# Exploring a nanobody's interface with an OmpA-like domain

The target is an OmpA-like domain-containing protein from Devosia sp. Root635, and the sequence used here may be just one domain of it. The site combines an exposed beta strand with a neighboring strand, a helix and nearby loops. Our binder is a nanobody of 126 residues.

Every structure and binding effect here is computed, so however plausible, none has been measured.

Target sequence: MSIAGQAQEFSAAQVANFFAGEVGKSRAICVGTDEECADKLAPTPFDMLVTFELNSDELTPEAVSNLTEIAKALADDRLADAKFLVEGHTDALGGDAYNDTLSQRRATRVADFLVANGIAADRLTSFGLGEKDPRTDDPFDPLNRRVEMKLNIQ

Starting nanobody: QVQLVESGGGLVQAGGSLRLSCAASGRTFSIFLMGWFRQAQGKEREFVATIIWYNDITYYTNSVKGRFTISRDDATNTVYLQMNSLKPEDTAIYYCAAAEPGGDIYPDDERYFDYWGQGTQVTVSS

The predicted pose of the binder on its target:
């Protein structure tokens, strides 16, 4: 099952395996043009499938379940030295400044949950992207209200 | 650590343009977010513009949108602020700032920036 599929369809083991693969990719030697290698080695975002109601940073019960599995995954020994980006997003409803703030609150809420569940705070960098990076062709799609996680390869 | 050095400030007439530069040196691979704050005489320092290093996503305070553009050059570890259509209200000391990854990052809040330059004066005459 693809981790990008459904929130209810991933487990801690699947998430841990996904990010262990990302760690392996980040250490790989790439043969190709600079452009080809930048594409091949770019961190693949993990779709946390943590969606929010319009204008909300409140976690749903489904989101809590998914984040609990993610917290278990991030405790895996293969990820002990790994650090992660937590990116908050909104749809295009509302003003740009408002959406920047809302997306920051969403990312913070997710990061705070992970820290409360045993993940060291210095392993996470959380920030909001507002409406600037939609996941769908329709910027008003509710699915743009999300938080994504990536390996931080810096 | 990281050292930040601003340049490009000066005196300009209203409606004119200036380009500020901020060169980073030291452990520059640790920079996650970089940008500009400003402080007018008698006022608190305020957010102007910042850029996330890895994806070039930018943030601007409302009063400068459409007039100011932040950009970066990874090869020289330099951030630029192109300031067009300058107004007397833009008169201030402009400070370069940078943040490392880790914890919550608020790109518009000076409390989350780890490194600061000395500032460069921009004066816009009427």

Residues are numbered sequentially along each chain, not by an antibody scheme. In the starting model, the binder's CDR3 loop forms backbone hydrogen bonds along the target strand running from Leu124 to Gly128. Side chains from CDR1 and CDR2 gather around the target's Phe127. A script chooses the substitutions, and each variant is built from and compared with the best design so far.

## 1. What does Y59E do?

The binder's Tyr59, in CDR2, rests against the target's Asp100 and hydrogen-bonds to the backbone of Gly128.

Result: The variant is predicted to bind far worse, and no reliable complex emerges. Glutamate probably cannot replace the ring's contact or the hydroxyl's hydrogen bond, and it brings negative charge toward Asp100. The starting design stays.

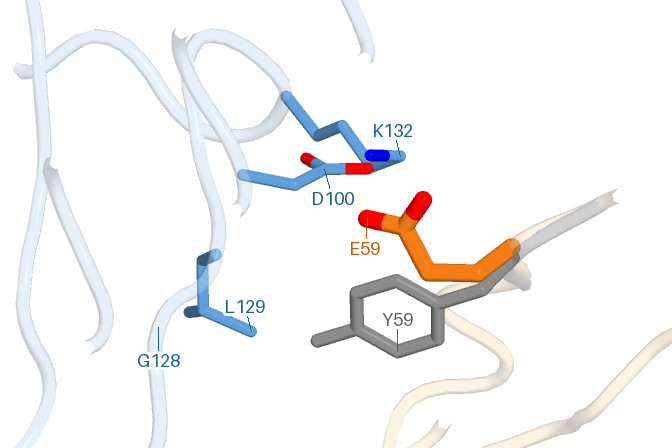
Y59E laid onto the earlier design's pose near the target's Asp100, Gly128, Leu129 and Lys132, with the old side chain gray, the new one orange and target residues blue. Dashes in these pictures mark polar contacts in a single prediction; the description keeps to bonds found in a majority of the models.

## 2. How does Y54N/Y106N fare?

In CDR2, Tyr54 lies against the target's Leu85 and Phe127 and hydrogen-bonds to Glu87. In CDR3, Tyr106 contacts the target's Gln104 and hydrogen-bonds to Thr108.

Result: Predicted affinity decreases sharply, leaving the binder's placement uncertain. Asparagine can hydrogen-bond, but likely lacks the reach and broad surface of these rings. Either substitution could be responsible, and neither is kept.

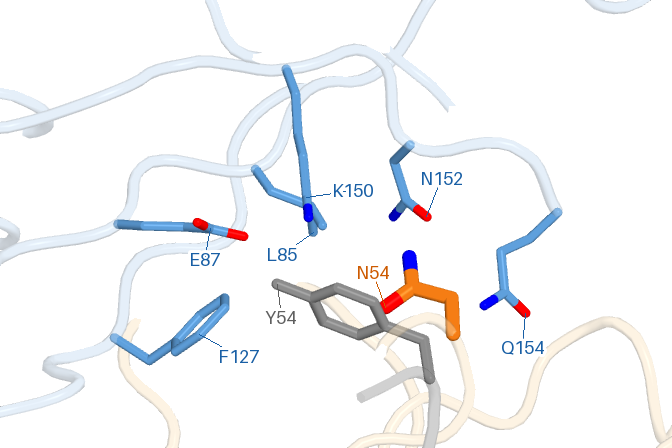
Y54N with the target's Leu85, Glu87, Phe127 and Lys150.

## 3. What happens with F29S?

The binder's Phe29, in CDR1, only grazes the target's Gln154.

Result: This substitution is predicted to strengthen binding, and it is carried forward. Ser29 makes no consistent contact with the target, so contacts do not explain the gain. A small polar side chain may simply suit the loop better.

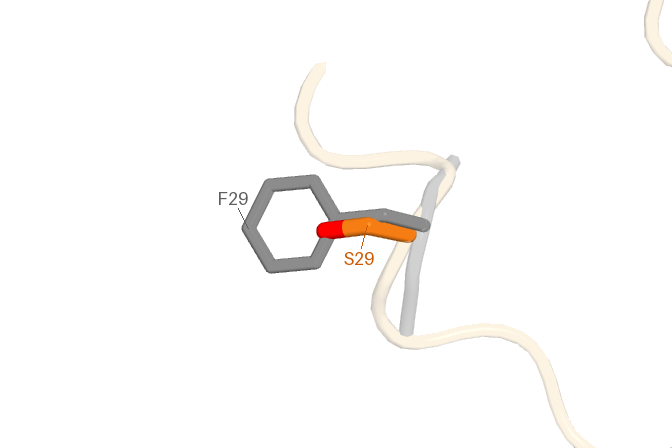
F29S, with no target residue close enough to be drawn.

## 4. What comes of Y54F/G102T?

This pair removes the hydroxyl that links the binder's Tyr54 to the target's Glu87. It also adds a side chain at Gly102 in CDR3, whose backbone hydrogen-bonds to the target's Thr125.

Result: The variant is predicted to bind much more weakly, without a convincing docked structure, and is dropped. The missing hydroxyl may matter, or threonine may hinder a backbone shape that glycine adopts easily.

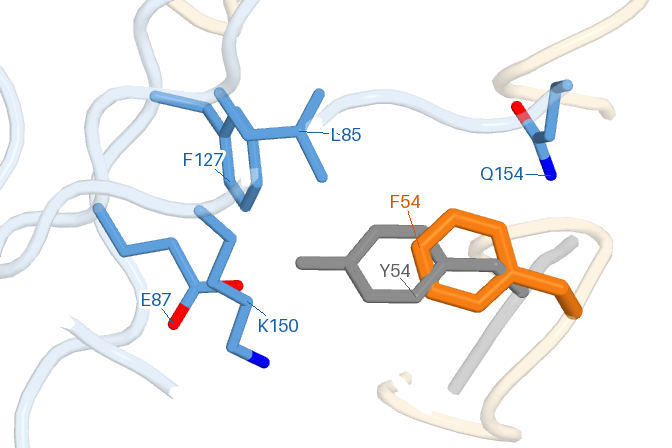
Y54F laid onto the earlier design's pose, beside the target's Leu85, Glu87 and Phe127.

## 5. How about Y54H/P107A?

Histidine replaces the binder's Tyr54, which contacts the target's Leu85, Glu87 and Phe127. Alanine replaces Pro107, a CDR3 residue with no regular partner on the target.

Result: Predicted affinity decreases, so the pair is set aside. His54 only brushes the target's Leu85, Glu87 and Lys150, while the binder's Ala107, Leu33, Tyr59 and Ile105 all gain contact with Phe127. This rearrangement may not repay the loss of tyrosine's interactions, though removing a rigid proline could also carry a cost.

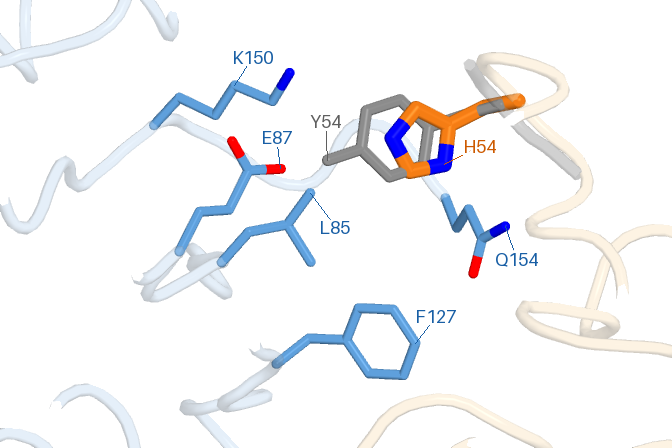
Y54H among the target's Leu85, Glu87, Phe127 and Lys150.

## 6. What is the effect of Y59N/I105S?

The binder's Tyr59 currently touches the target's Asp100 and Lys132 and hydrogen-bonds to Gly128. Ile105, in CDR3, leans on the target's Thr125 and pairs its backbone with Ser126.

Result: Together these are predicted to weaken binding greatly, and the complex cannot be modelled with confidence. Both shrink a side chain and make it more polar, which probably removes useful packing. Neither is retained.

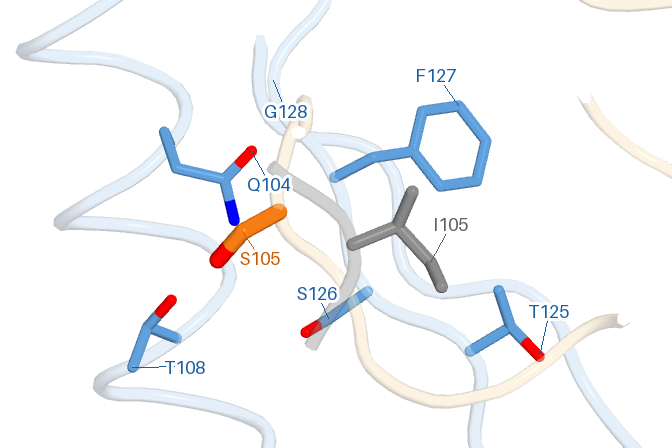
I105S laid onto the earlier design's pose, near the target's Thr125, Ser126 and Phe127.

## 7. What does T58D do?

Thr58, in the binder's CDR2, makes only glancing contact with the target's Lys132.

Result: Predicted affinity is essentially unchanged, and the best design so far stays. Asp58 remains just as marginal a neighbor of Lys132. The charges are opposite, but no salt bridge appears.

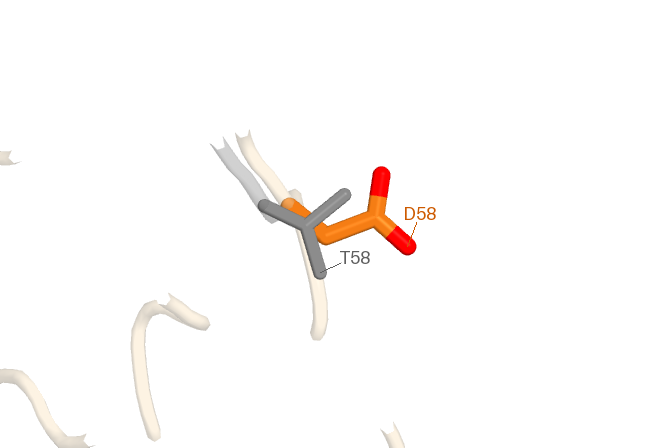
T58D, with no target residue near enough to be drawn.

## 8. What happens with G102I/D104H?

The backbone of the binder's Gly102 bonds to the target's Thr125. Asp104, also in CDR3, touches the target's Thr108 and hydrogen-bonds to Ser126, while sitting near the similarly charged Asp112.

Result: The variant is predicted to bind far worse, with no dependable binding geometry, and is discarded. A branched residue at 102 features in a second large loss, which casts suspicion on it, but histidine may contribute too.

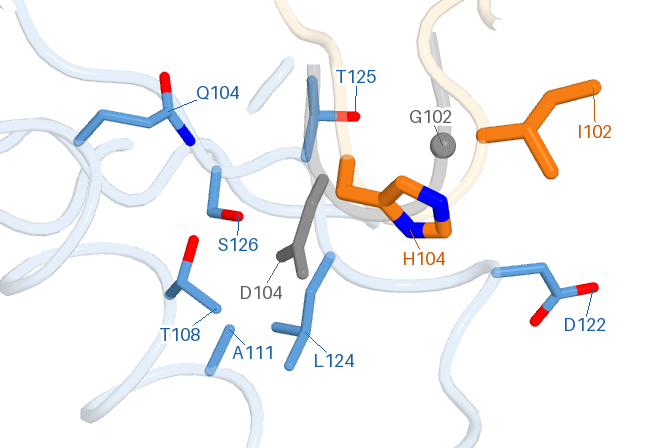
G102I/D104H laid onto the earlier design's pose, with the target's Thr108, Leu124, Thr125 and Ser126.

## 9. How does T58D/D104V fare?

The binder's Thr58, at the fringe near the target's Lys132, again becomes aspartate. Valine replaces Asp104, the neighbor of the target's Thr108, Ser126 and Asp112.

Result: This variant is predicted to bind more tightly and becomes the best design so far. Val104 keeps the Thr108 contact but gives up the Ser126 hydrogen bond. Asp58 still only skims Lys132, and the binder's Ile57 gains contact with the target's Asp133.

Since T58D alone made little difference, D104V is the likely source of the gain. Relieving repulsion from Asp112 may be worth more than the lost hydrogen bond.

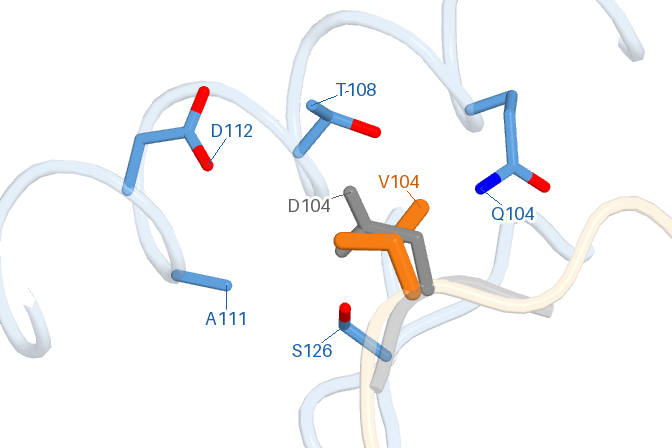
D104V beside the target's Thr108, Asp112 and Ser126.

## 10. What comes of S30E?

The binder's Ser30, in CDR1, has no lasting contact with the target.

Result: The variant is predicted to bind about as well as before and is not adopted. Glu30 also stays clear of the target, so its charge presumably has little to act on.

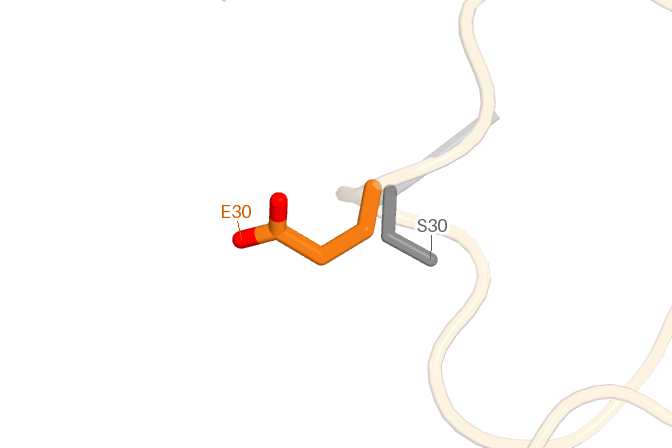
S30E, with no target residue within drawing range.

## 11. How about Y59F/G102F?

Phenylalanine replaces both the binder's Tyr59, which meets the target's Asp100 and Gly128, and Gly102, whose backbone bonds to Thr125.

Result: Predicted affinity decreases steeply, no trustworthy complex is found, and the pair is dropped. Phe59 has no hydroxyl to offer Gly128, and a ring at 102 may distort CDR3. Their effects cannot be separated.

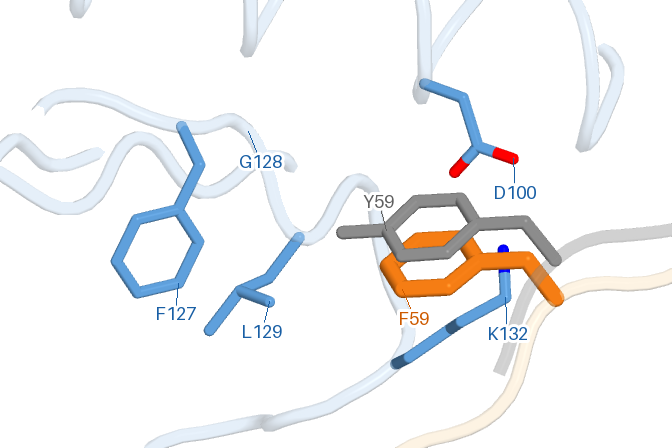
Y59F near the target's Asp100, Phe127, Gly128 and Lys132.

## 12. What is the effect of G103K?

In CDR3, the binder's Gly103 forms backbone hydrogen bonds with the backbone of the target's Leu124 and Ser126.

Result: Lysine is predicted to weaken binding and is not kept. The backbone bonds survive, and the binder's Phe32 gains contact with the target's Leu85, so lost contacts are not the explanation. Perhaps the long, charged side chain finds no partner to offset its cost.

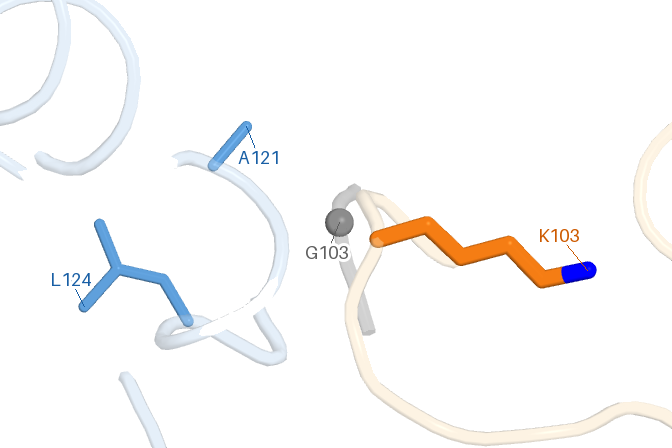
G103K next to the target's Ala121 and Leu124.

## 13. What does D58T/G103T do?

The binder's Asp58, loosely beside the target's Lys132, reverts to threonine. Gly103, paired with the target's Leu124 and Ser126, becomes threonine too.

Result: The variant is predicted to bind much worse, its placement is unresolved, and it is discarded. Swapping threonine and aspartate at 58 mattered little earlier, making G103T the likelier cause. Branching so close to the backbone may disturb the strand pairing.

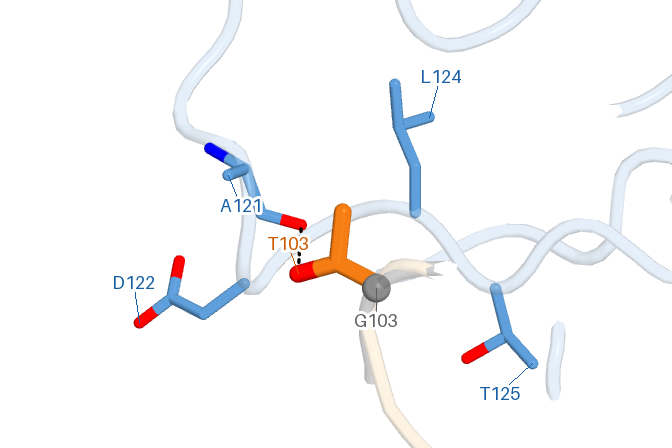
G103T with the target's Ala121, Asp122, Leu124 and Thr125.

## 14. What happens with D56G/Y106W?

The binder's Asp56, in CDR2, makes no persistent target contact. Tyr106 now lies against the target's Gln104 alone.

Result: Predicted affinity increases, and both substitutions are carried forward. Trp106 touches the target's Thr101 as well as Gln104, while the binder's Ile105 loses its Thr125 contact. The larger ring plausibly covers more of the helix. Gly56 stays off the target but could ease the CDR2 turn, so neither substitution earns sole credit.

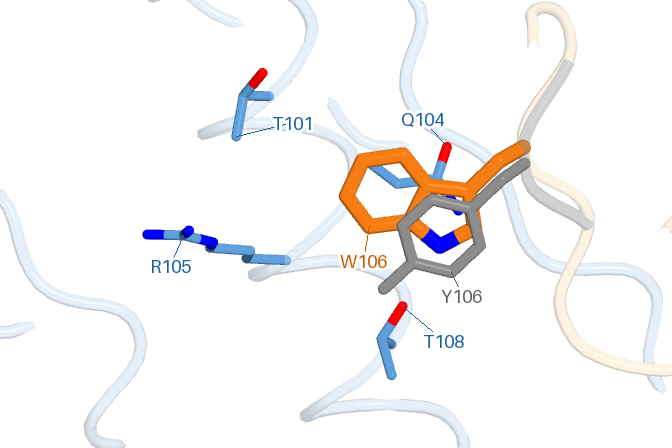
Y106W against the target's Thr101, Gln104, Arg105 and Thr108.

## 15. How does G103Y fare?

Tyrosine replaces the binder's Gly103, which meets the target's Leu124 and Ser126 through backbone alone.

Result: Predicted binding holds roughly steady, so glycine stays. Tyr103 reaches the target's Ala111, Val115, Ala121 and Leu124, and hydrogen-bonds to Asp112 and the backbone of Ala111. Backbone pairing persists with Ser126 but not Leu124, and the binder's Val104 loses Thr108. There is evidently room for a ring, but the gains and losses seem to cancel.

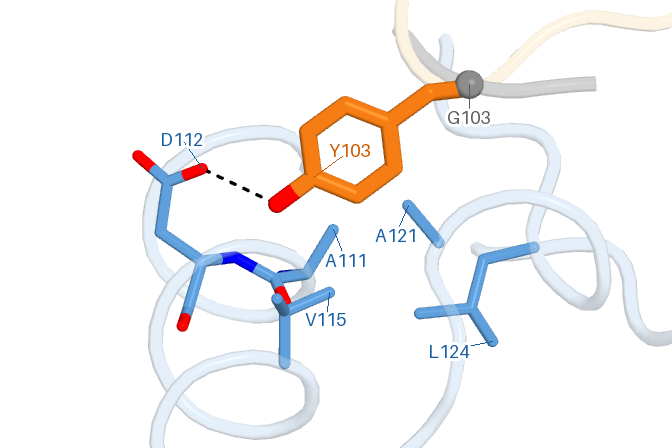
G103Y among the target's Ala111, Asp112, Val115, Ala121 and Leu124.

## 16. What comes of F32L/G102K?

The binder's Phe32, in CDR1, sits against the target's Thr125 and Phe127. Gly102 bonds to Thr125 through its backbone.

Result: The pair is predicted to bind far more weakly, yields no credible complex, and is not retained. Leucine may cover Phe127 less well, but every variant replacing Gly102 has suffered a similar loss, so lysine is also suspect.

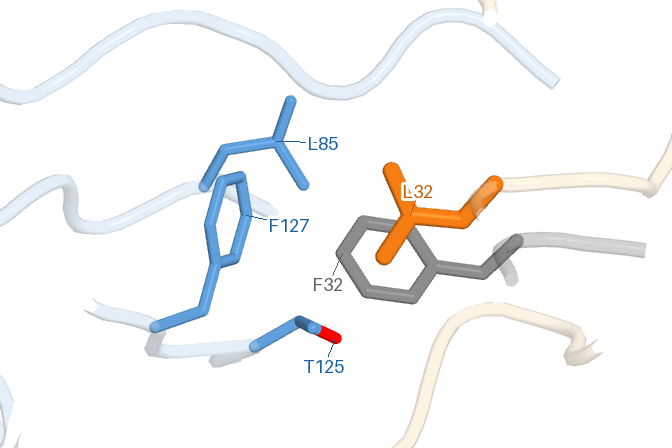
F32L beside the target's Leu85, Thr125 and Phe127.

## What does this target want from a binder?

The best design overall comes from variant 14 and carries F29S/D56G/T58D/D104V/Y106W. It is predicted to bind far better than the starting nanobody, although confidence in its modelled interface is only moderate.

Final nanobody: QVQLVESGGGLVQAGGSLRLSCAASGRTSSIFLMGWFRQAQGKEREFVATIIWYNGIDYYTNSVKGRFTISRDDATNTVYLQMNSLKPEDTAIYYCAAAEPGGVIWPDDERYFDYWGQGTQVTVSS

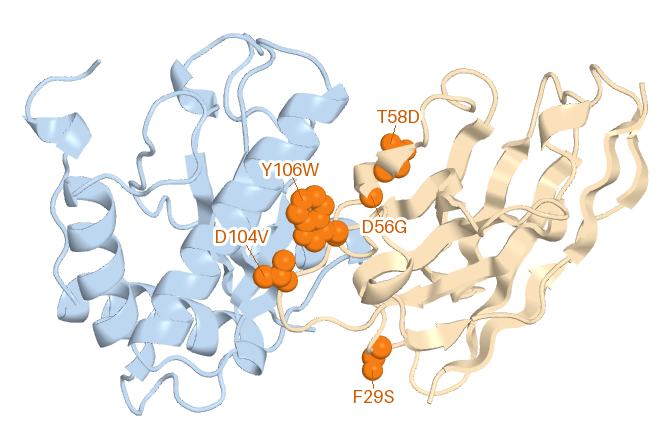
The final complex, with the target pale blue, the binder pale orange and side chains that differ from the start as orange spheres.

The predictions favor a CDR3 that lies closely along the target's exposed strand, with the backbone of binder residues 102, 103 and 105 bonding to Leu124, Thr125 and Ser126. Glycine looks safest at 102, although it was never replaced alone. Position 103 tolerates tyrosine without a net gain, while lysine and probably threonine are best avoided.

Around the target's Phe127, the models favor keeping the binder's Phe32, Ile52 and Tyr54, with Ile57 against the nearby loop. Tyrosine seems to suit 54 and 59 because it offers both a ring for packing and a hydroxyl for the target's Glu87 or Gly128. Only Tyr59 was replaced on its own, and only by glutamate.

Facing the helix, the predictions favor a compact, uncharged valine at binder position 104 and a large aromatic at 106. At the CDR1 edge, they prefer serine to phenylalanine at 29, while the charges added at 30 and 58 make little difference. They argue against shrinking the interface aromatics and against placing negative charge near the target's Asp100 or Asp112.